# Antibody Fv designs against an Actinomycetes rhodanese-related sulfurtransferase

Target sequence: MTEATITRLLAEARRGLDRLTPADAYVAQQGGALLVDVRREDQRERFGAPPGALPIDLTILEWRLDPTSPWRLPLAVAGLRPVVFCQEGFSSSLAAARLQALGLTGATDIDGGFGAWAAAGLPVADTLPERVF

Starting Fv, numbered sequentially along each chain: VH: EVQLQESGPSLVKPSQTLSLTCSVTGDTGEYVYWSWIRKFPGNKLEYMGYIDYSGDTHYHPSLKSRISITRDTSKNQYYLQLNSVTTEDTATYYCARNVLDYWGQGTSVTVSS VL: DIVLTQSPATLSVTPGDSVSLSCRASQSVKVYLHWYQQKSHESPRLLIKYVTILGSGIPSRFSGSGSGTDFTLSINSVETEDFGMYFCQQNYDKSSTFGGGTKLEIK

A model of the two together, with the target as the first chain:
Amino acid sequence: MTEATITRLLAEARRGLDRLTPADAYVAQQGGALLVDVRREDQRERFGAPPGALPIDLTILEWRLDPTSPWRLPLAVAGLRPVVFCQEGFSSSLAAARLQALGLTGATDIDGGFGAWAAAGLPVADTLPERVF
Amino acid sequence: EVQLQESGPSLVKPSQTLSLTCSVTGDTGEYVYWSWIRKFPGNKLEYMGYIDYSGDTHYHPSLKSRISITRDTSKNQYYLQLNSVTTEDTATYYCARNVLDYWGQGTSVTVSS
Amino acid sequence: DIVLTQSPATLSVTPGDSVSLSCRASQSVKVYLHWYQQKSHESPRLLIKYVTILGSGIPSRFSGSGSGTDFTLSINSVETEDFGMYFCQQNYDKSSTFGGGTKLEIK
Repeated sequence: MTEATITRLLAEARRGLDRLTPADAYVAQQGGALLVDVRREDQRERFGAPPGALPIDLTILEWRLDPTSPWRLPLAVAGLRPVVFCQEGFSSSLAAARLQALGLTGATDIDGGFGAWAAAGLPVADTLPERVF
Repeated sequence: EVQLQESGPSLVKPSQTLSLTCSVTGDTGEYVYWSWIRKFPGNKLEYMGYIDYSGDTHYHPSLKSRISITRDTSKNQYYLQLNSVTTEDTATYYCARNVLDYWGQGTSVTVSS
Repeated sequence: DIVLTQSPATLSVTPGDSVSLSCRASQSVKVYLHWYQQKSHESPRLLIKYVTILGSGIPSRFSGSGSGTDFTLSINSVETEDFGMYFCQQNYDKSSTFGGGTKLEIK
């Protein structure tokens, strides 16, 4: 076996995503897309975060963003465009695919994750937003 | 604060190899690109290439056969090597970070017999 | 190569004037357009990245606009420290290029 199963599953998840470069994610944010930070808290503390990104734990993400969930955030409406990112752009693709399956058809992720965002020289805030629980 | 300083010879003979070092101090962050740029007499800027945080390089096609950018991350140093120089390579050479937000002071290099 | 054409080549103004500098790309560079200032005997200084994002420590009198192929750097109320060269740069493709520059000089 020359390819790990998770690599195949990641490729499958990405087939439905219109993945954004960091600069395109920044433009999308200016147009109303919501950047969703699924990184660990220690990663946000160490590296900072894109301004205006909403941190949501992966373990609750679907329940907080599903428009039909009784635990949804107020902003979780059918037209929401989540742009999910993790540190390197792997787990965020799986998460974005799951959000599409919920009916958020505009959901996607950032190619290369926070690392690529920082390398592109896009804005990074040192002040961490309050985490969604 | 990040600081960059170029060093190397100020005079190189035609057909020789130009070797420059970019020494970096300060907290540079982990996800950064390092670029080499040169300024010719007459204020023309040329982007030469970069090395990214994974160690991958990209070179301007016109220089691809003669240029090499390498690094030593333990010393926080980045190197430019330009082979087979001619008088047309006379320029001020700069190293810079990312979307060129930090630049070195520049080093003047003359290619002459 | 993507060619960046800056105009005018020289702009003579009095401190207090407001000015606009143009950069035109030979093909679309989307938002991958950046502006630099270079004063005599200094290294270039980033003014604006990605068309509109002010660089660190850059005064708010500087602003940028445009998209695609046509870009503008605006300086509201030029100050004496603003005289020097201004360059645009694209990194839309990996073979980044610079414009030829605009010299801002005192009238």

Every complex described here is a model, and every binding outcome is a prediction rather than a measurement.

## Design 1: heavy N to I at position 98, light Y to V at position 50

This pair probably brings a large loss in predicted affinity. In the starting design, light Y50 in CDR-L2 rests against target A23, A120 and L122 and hydrogen-bonds to the A120 backbone, while heavy N98 in CDR-H3 only grazes target A118 and A119. The variant cannot be placed reliably on the target. Valine lacks tyrosine's reach and hydroxyl, making it the likelier cause, though the replacements are not separated.

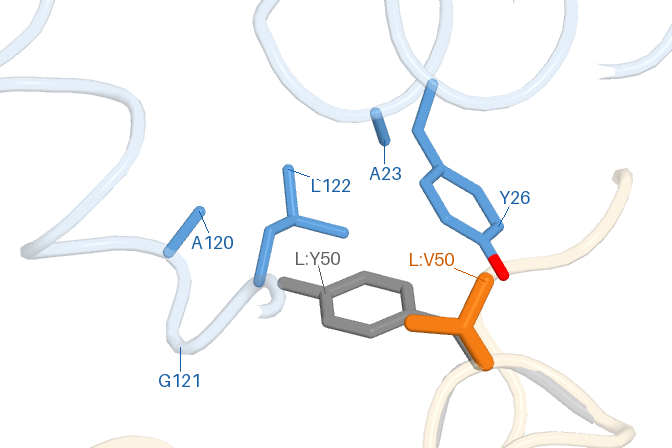
Light Y to V at position 50, overlaid on the earlier pose near target A23, A120 and L122, with the old side chain gray, the new one orange and the target blue. Here and below, any dashes link polar atoms that lie close in one sampled model; the discussion ignores those that don't recur across predictions.

## Design 2: light K to R at position 30, light D to G at position 93

For this pair, predicted binding is higher, and the design becomes the running best. Light R30 in CDR-L1 keeps the salt bridge that lysine makes with target D24. Arginine's broad guanidinium group suits a carboxylate, which may help. Light position 93 in CDR-L3 has no lasting contact either way, and the gain cannot be assigned to one replacement.

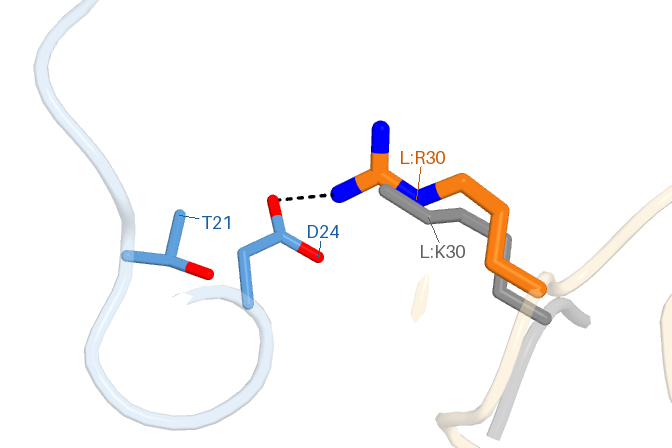
Light K to R at position 30 beside target T21 and D24.

## Design 3: heavy Y to G at position 53, heavy N to K at position 98

The result is predicted to be a much looser binder than the running best, with no dependable pose. Glycine removes the CDR-H2 ring that lies on target A119. Lysine puts a charge near target A118 and A119, whose methyl groups cannot balance it. Either could be responsible.

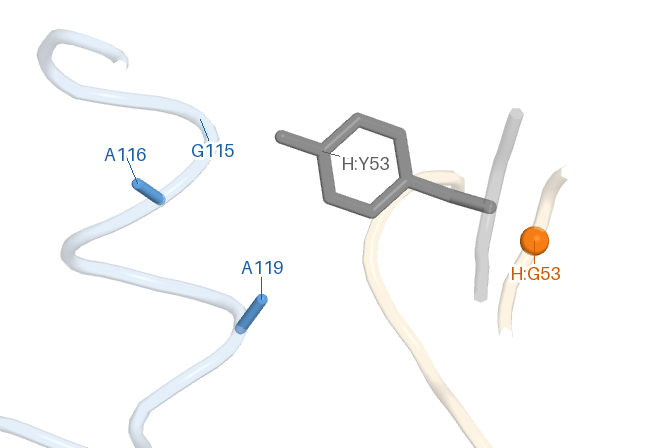
Heavy Y to G at position 53 near target G115, A116 and A119.

## Design 4: light Y to E at position 32, light Y to L at position 50

This variant shows a large loss in predicted affinity and has no well-defined pose. Light Y32 in CDR-L1 hydrogen-bonds to target T21 and touches A23, so two interface tyrosines go at once. Leucine keeps light position 50 hydrophobic but, like valine, cannot hydrogen-bond to the target A120 backbone.

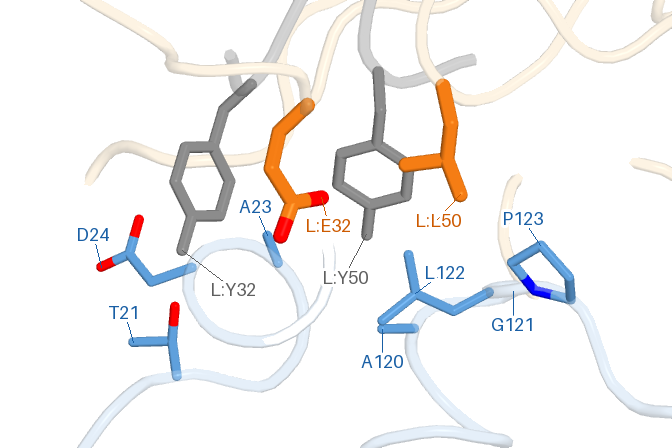
Light Y to E at position 32 and Y to L at position 50 near target T21, A23, A120 and L122.

## Design 5: heavy V to I at position 99, heavy L to S at position 100, light Y to E at position 32

These three probably give a gain in predicted affinity, and all enter the running best. Light E32 loses the hydrogen bond to target T21 but still touches A23. In CDR-H3, heavy I99 only brushes target A119 and A120, where valine sits against A120, and heavy position 100 stays out of contact.

The new contacts appear elsewhere. Heavy Y31 in CDR-H1 now meets target Q87, and heavy Y53 hydrogen-bonds to the target A116 backbone, although heavy E30 comes close to the like-charged target E88. A slight reseating of the Fv may explain the gain. Since light E32 is tolerated here, light L50 looks the likelier problem in design 4.

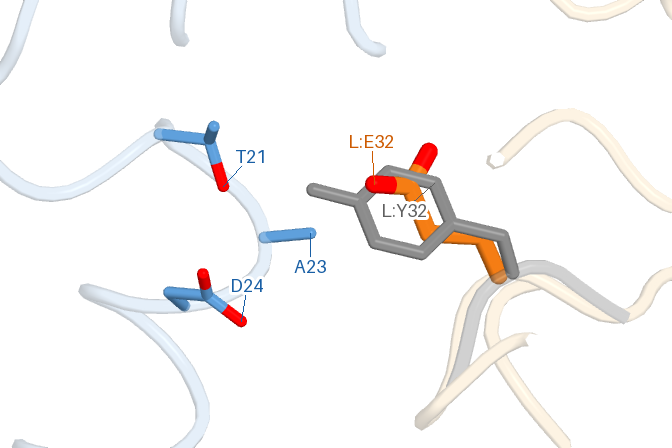
Light Y to E at position 32 beside target T21, A23 and D24.

## Design 6: heavy Y to F at position 31, light V to I at position 31, light Y to E at position 50

For this trio, predicted binding is far lower, and no reliable pose emerges. Heavy Y31 lies against target F47, Q87, E88 and G115 and hydrogen-bonds to Q87 and E88. Phenylalanine keeps the ring but drops the hydroxyl. Light I31 adds bulk where valine meets target V27, and light E50 puts a charge on the nonpolar patch at target A120 and L122. Any of these could contribute.

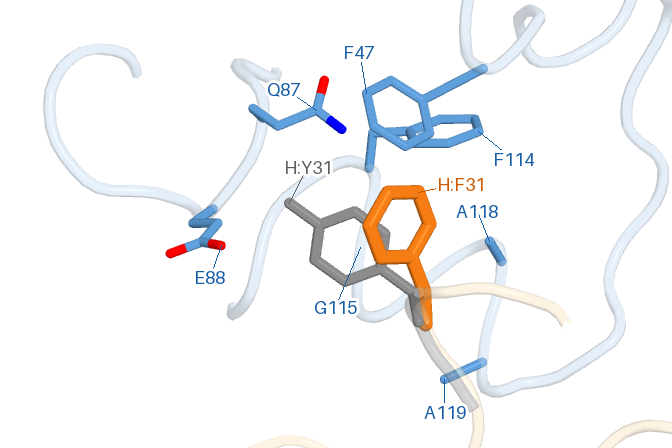
Heavy Y to F at position 31, overlaid on the earlier pose near target F47, Q87, E88 and G115.

## Design 7: heavy E to V at position 30, heavy Y to F at position 33, heavy N to W at position 98

The result is predicted to bind about as tightly as the running best, which stays unchanged. Heavy V30 still touches target F47 and gives up both the salt bridge to R46 and the repulsion from E88, effects that may cancel. Heavy F33 sits on target A119 as tyrosine does, and heavy W98 extends that position's contact from A119 to A120. Heavy position 98 can evidently hold a large neutral ring.

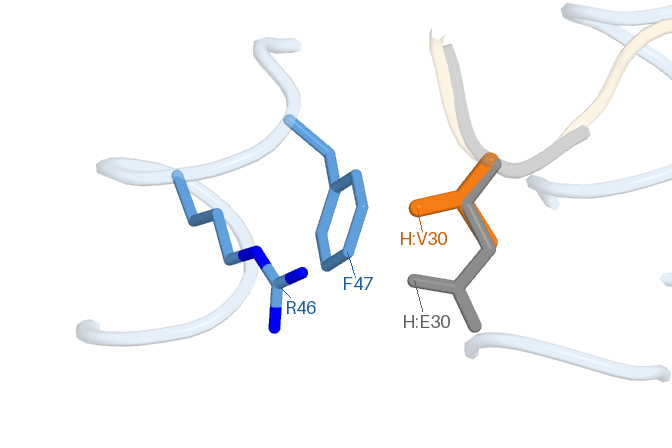
Heavy E to V at position 30 beside target R46 and F47.

## Design 8: heavy Y to N at position 33

This variant shows a gain in predicted affinity and becomes the running best. The smaller heavy N33 in CDR-H1 only skims target A119, where tyrosine presses against it, and heavy Y53 gains packing on target A116. Removing one ring may let the other settle closer to this helix. As the only replacement, it earns the credit despite making less contact itself.

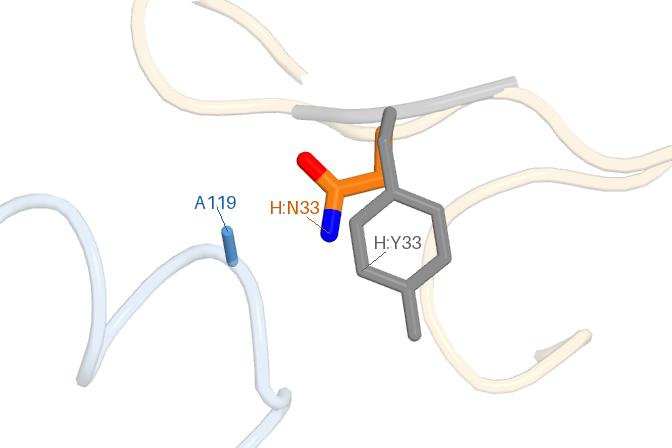
Heavy Y to N at position 33 beside target A119.

## Design 9: heavy Y to S at position 53, light Y to D at position 50

This pair probably causes a large loss in predicted affinity, and the pose becomes uncertain. Heavy Y53 covers target G115, A116 and A119, and light Y50 covers A120 and L122. Each also hydrogen-bonds to the target backbone. Serine and aspartate are polar but probably too short to make those bonds or cover the same surface.

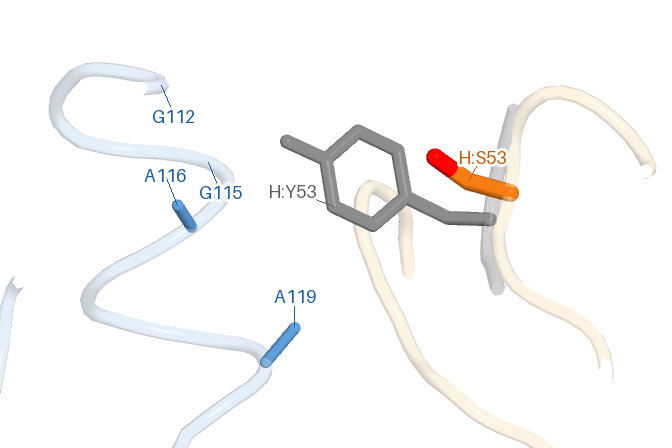
Heavy Y to S at position 53, overlaid on the earlier pose near target G115, A116 and A119.

## Design 10: heavy V to A at position 32, light N to S at position 91, light S to T at position 95

For these three, predicted binding is steady, and none is carried forward. Neither the CDR-H1 position nor the two in CDR-L3 hold a persistent target contact before or after. Heavy N98 loses its packing on target A119, with no evident net cost.

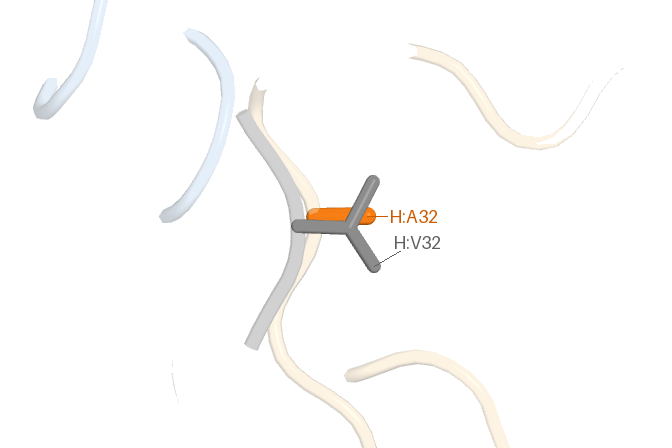
Heavy V to A at position 32, with no target residue close enough to draw.

## Design 11: heavy Y to R at position 53, heavy N to R at position 98, light V to F at position 31

The result is predicted to be a far looser binder than the running best and has no trustworthy pose. Both arginines replace residues touching target A119, so they may crowd positive charge onto a nonpolar helix face. Light F31 is also much bulkier than the valine that fits against target V27. Their separate effects are unknown.

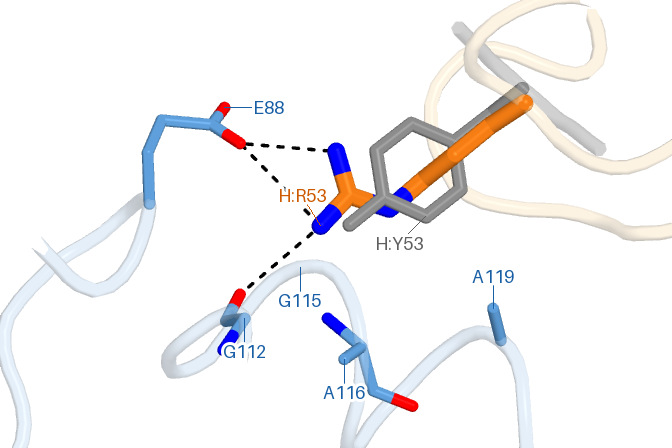
Heavy Y to R at position 53 near target E88, G115, A116 and A119.

## Design 12: light V to T at position 31, light E to L at position 32

This variant shows a large loss in predicted affinity. Light T31 swaps a valine methyl for a hydroxyl and only grazes target Y26 and V27, while light L32 keeps the contact with A23. Across the interface, heavy Y31 loses its hydrogen bond to target Q87 and heavy N98 its packing on A119. Weaker hydrophobic contact at V27 may unsettle the whole Fv, but a role for leucine cannot be excluded.

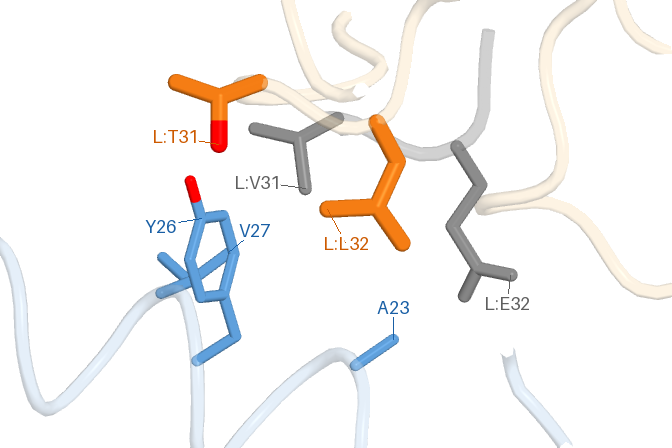
Light V to T at position 31 and E to L at position 32 near target A23, Y26 and V27.

## Design 13: heavy Y to D at position 31, heavy Y to S at position 53, light K to T at position 49

These three probably bring a large loss in predicted affinity, leaving no reliable pose. Heavy D31 replaces the hydrogen-bonding ring next to target E88 with a like charge, and heavy S53 removes the ring over G115, A116 and A119. Light T49 shortens a framework lysine that touches target G121 and hydrogen-bonds to its backbone. The damage may be shared among all three.

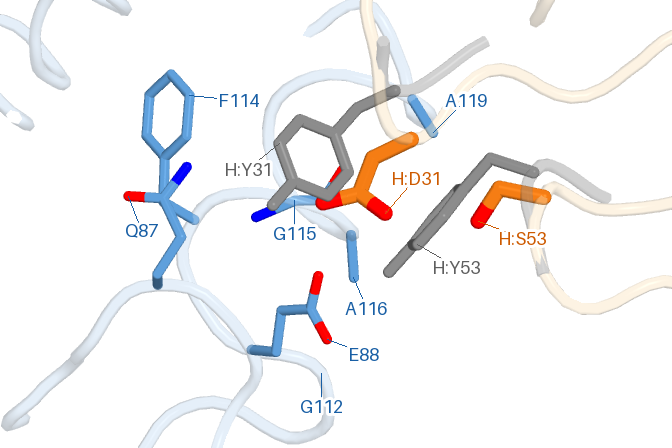
Heavy Y to D at position 31 and Y to S at position 53, overlaid on the earlier pose near target Q87, E88, G115, A116 and A119.

## Design 14: heavy Y to V at position 53

For this replacement, predicted binding is lower. Heavy V53 keeps no lasting contact, so the packing on target G115, A116 and A119 and the hydrogen bond to the A116 backbone both go. Hydrophobicity alone seems insufficient here. The milder loss suggests that the other replacements add to the damage in designs 3, 9, 11 and 13, or that glycine, serine and arginine fit worse still.

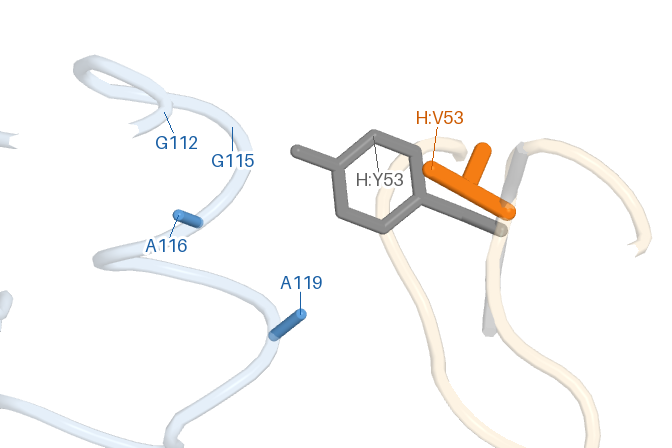
Heavy Y to V at position 53 near target G115, A116 and A119.

## Design 15: heavy V to A at position 32, light N to S at position 91, light K to N at position 94

The result is predicted to bind about as tightly as the running best and is not kept. Heavy A32 just brushes target A119, and both CDR-L3 positions remain without stable contacts, which fits the unchanged outcome.

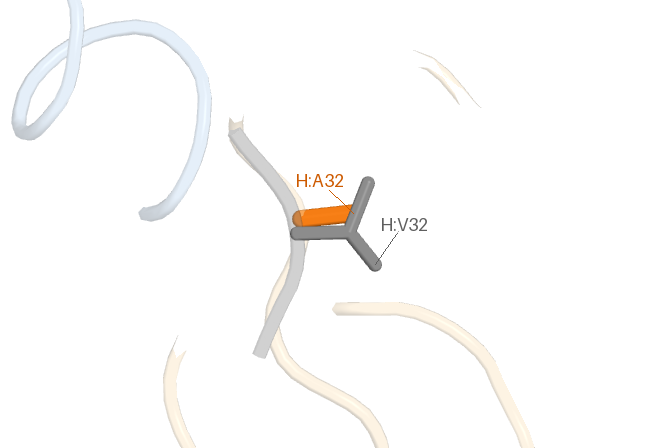
Heavy V to A at position 32, with no target residue near enough to show.

## Design 16: heavy V to A at position 32, light N to S at position 91

This variant shows parity in predicted affinity, so the running best stands. Heavy A32 again grazes target A119, and light S91 makes no lasting contact. Comparison with designs 10 and 15 suggests that light T95 and N94 also matter little.

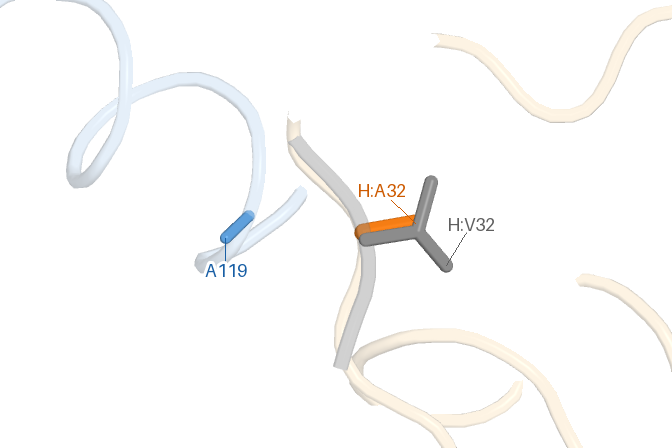
Heavy V to A at position 32 near target A119.

## The overall best design

Design 8 is the best, with a confidently modeled interface and far stronger predicted binding than the start. It carries heavy N33, I99 and S100 and light R30, E32 and G93.

Final sequence: VH: EVQLQESGPSLVKPSQTLSLTCSVTGDTGEYVNWSWIRKFPGNKLEYMGYIDYSGDTHYHPSLKSRISITRDTSKNQYYLQLNSVTTEDTATYYCARNISDYWGQGTSVTVSS VL: DIVLTQSPATLSVTPGDSVSLSCRASQSVRVELHWYQQKSHESPRLLIKYVTILGSGIPSRFSGSGSGTDFTLSINSVETEDFGMYFCQQNYGKSSTFGGGTKLEIK

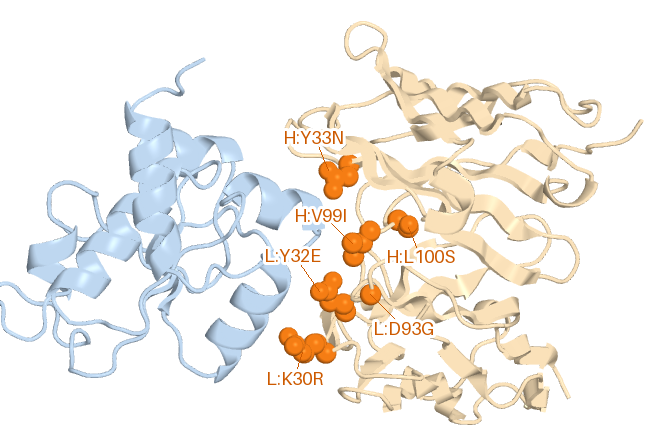
The final complex, with the target pale blue, the Fv pale orange and the side chains that differ from the start as orange spheres.

## What this target wants from a binder

The predictions favor tyrosines that combine packing with hydrogen bonding. Heavy Y53 and light Y50 cover the small residues of the target helix from G115 to A120 and bond to its backbone, while heavy Y31 reaches target F47, Q87 and E88. Every design that replaces one of them fares worse, though only heavy Y53 is tested alone.

Around these, the models favor a compact hydrophobic residue at light V31 against target V27 and a positive charge at light R30 opposite D24. Light K49 at target G121 and light I53 on Y26 and P123 complete the edge, though neither is tested on its own. Asparagine is preferred to tyrosine at heavy position 33. The salt bridge from heavy E30 to target R46 appears negotiable, and heavy position 32 and the tested CDR-L3 positions tolerate change.

The predictions argue against trading the three tyrosines for small, aliphatic or charged residues. On the weaker evidence of combined replacements, they also disfavor positive charge near target A119 and bulkier or more polar side chains facing V27.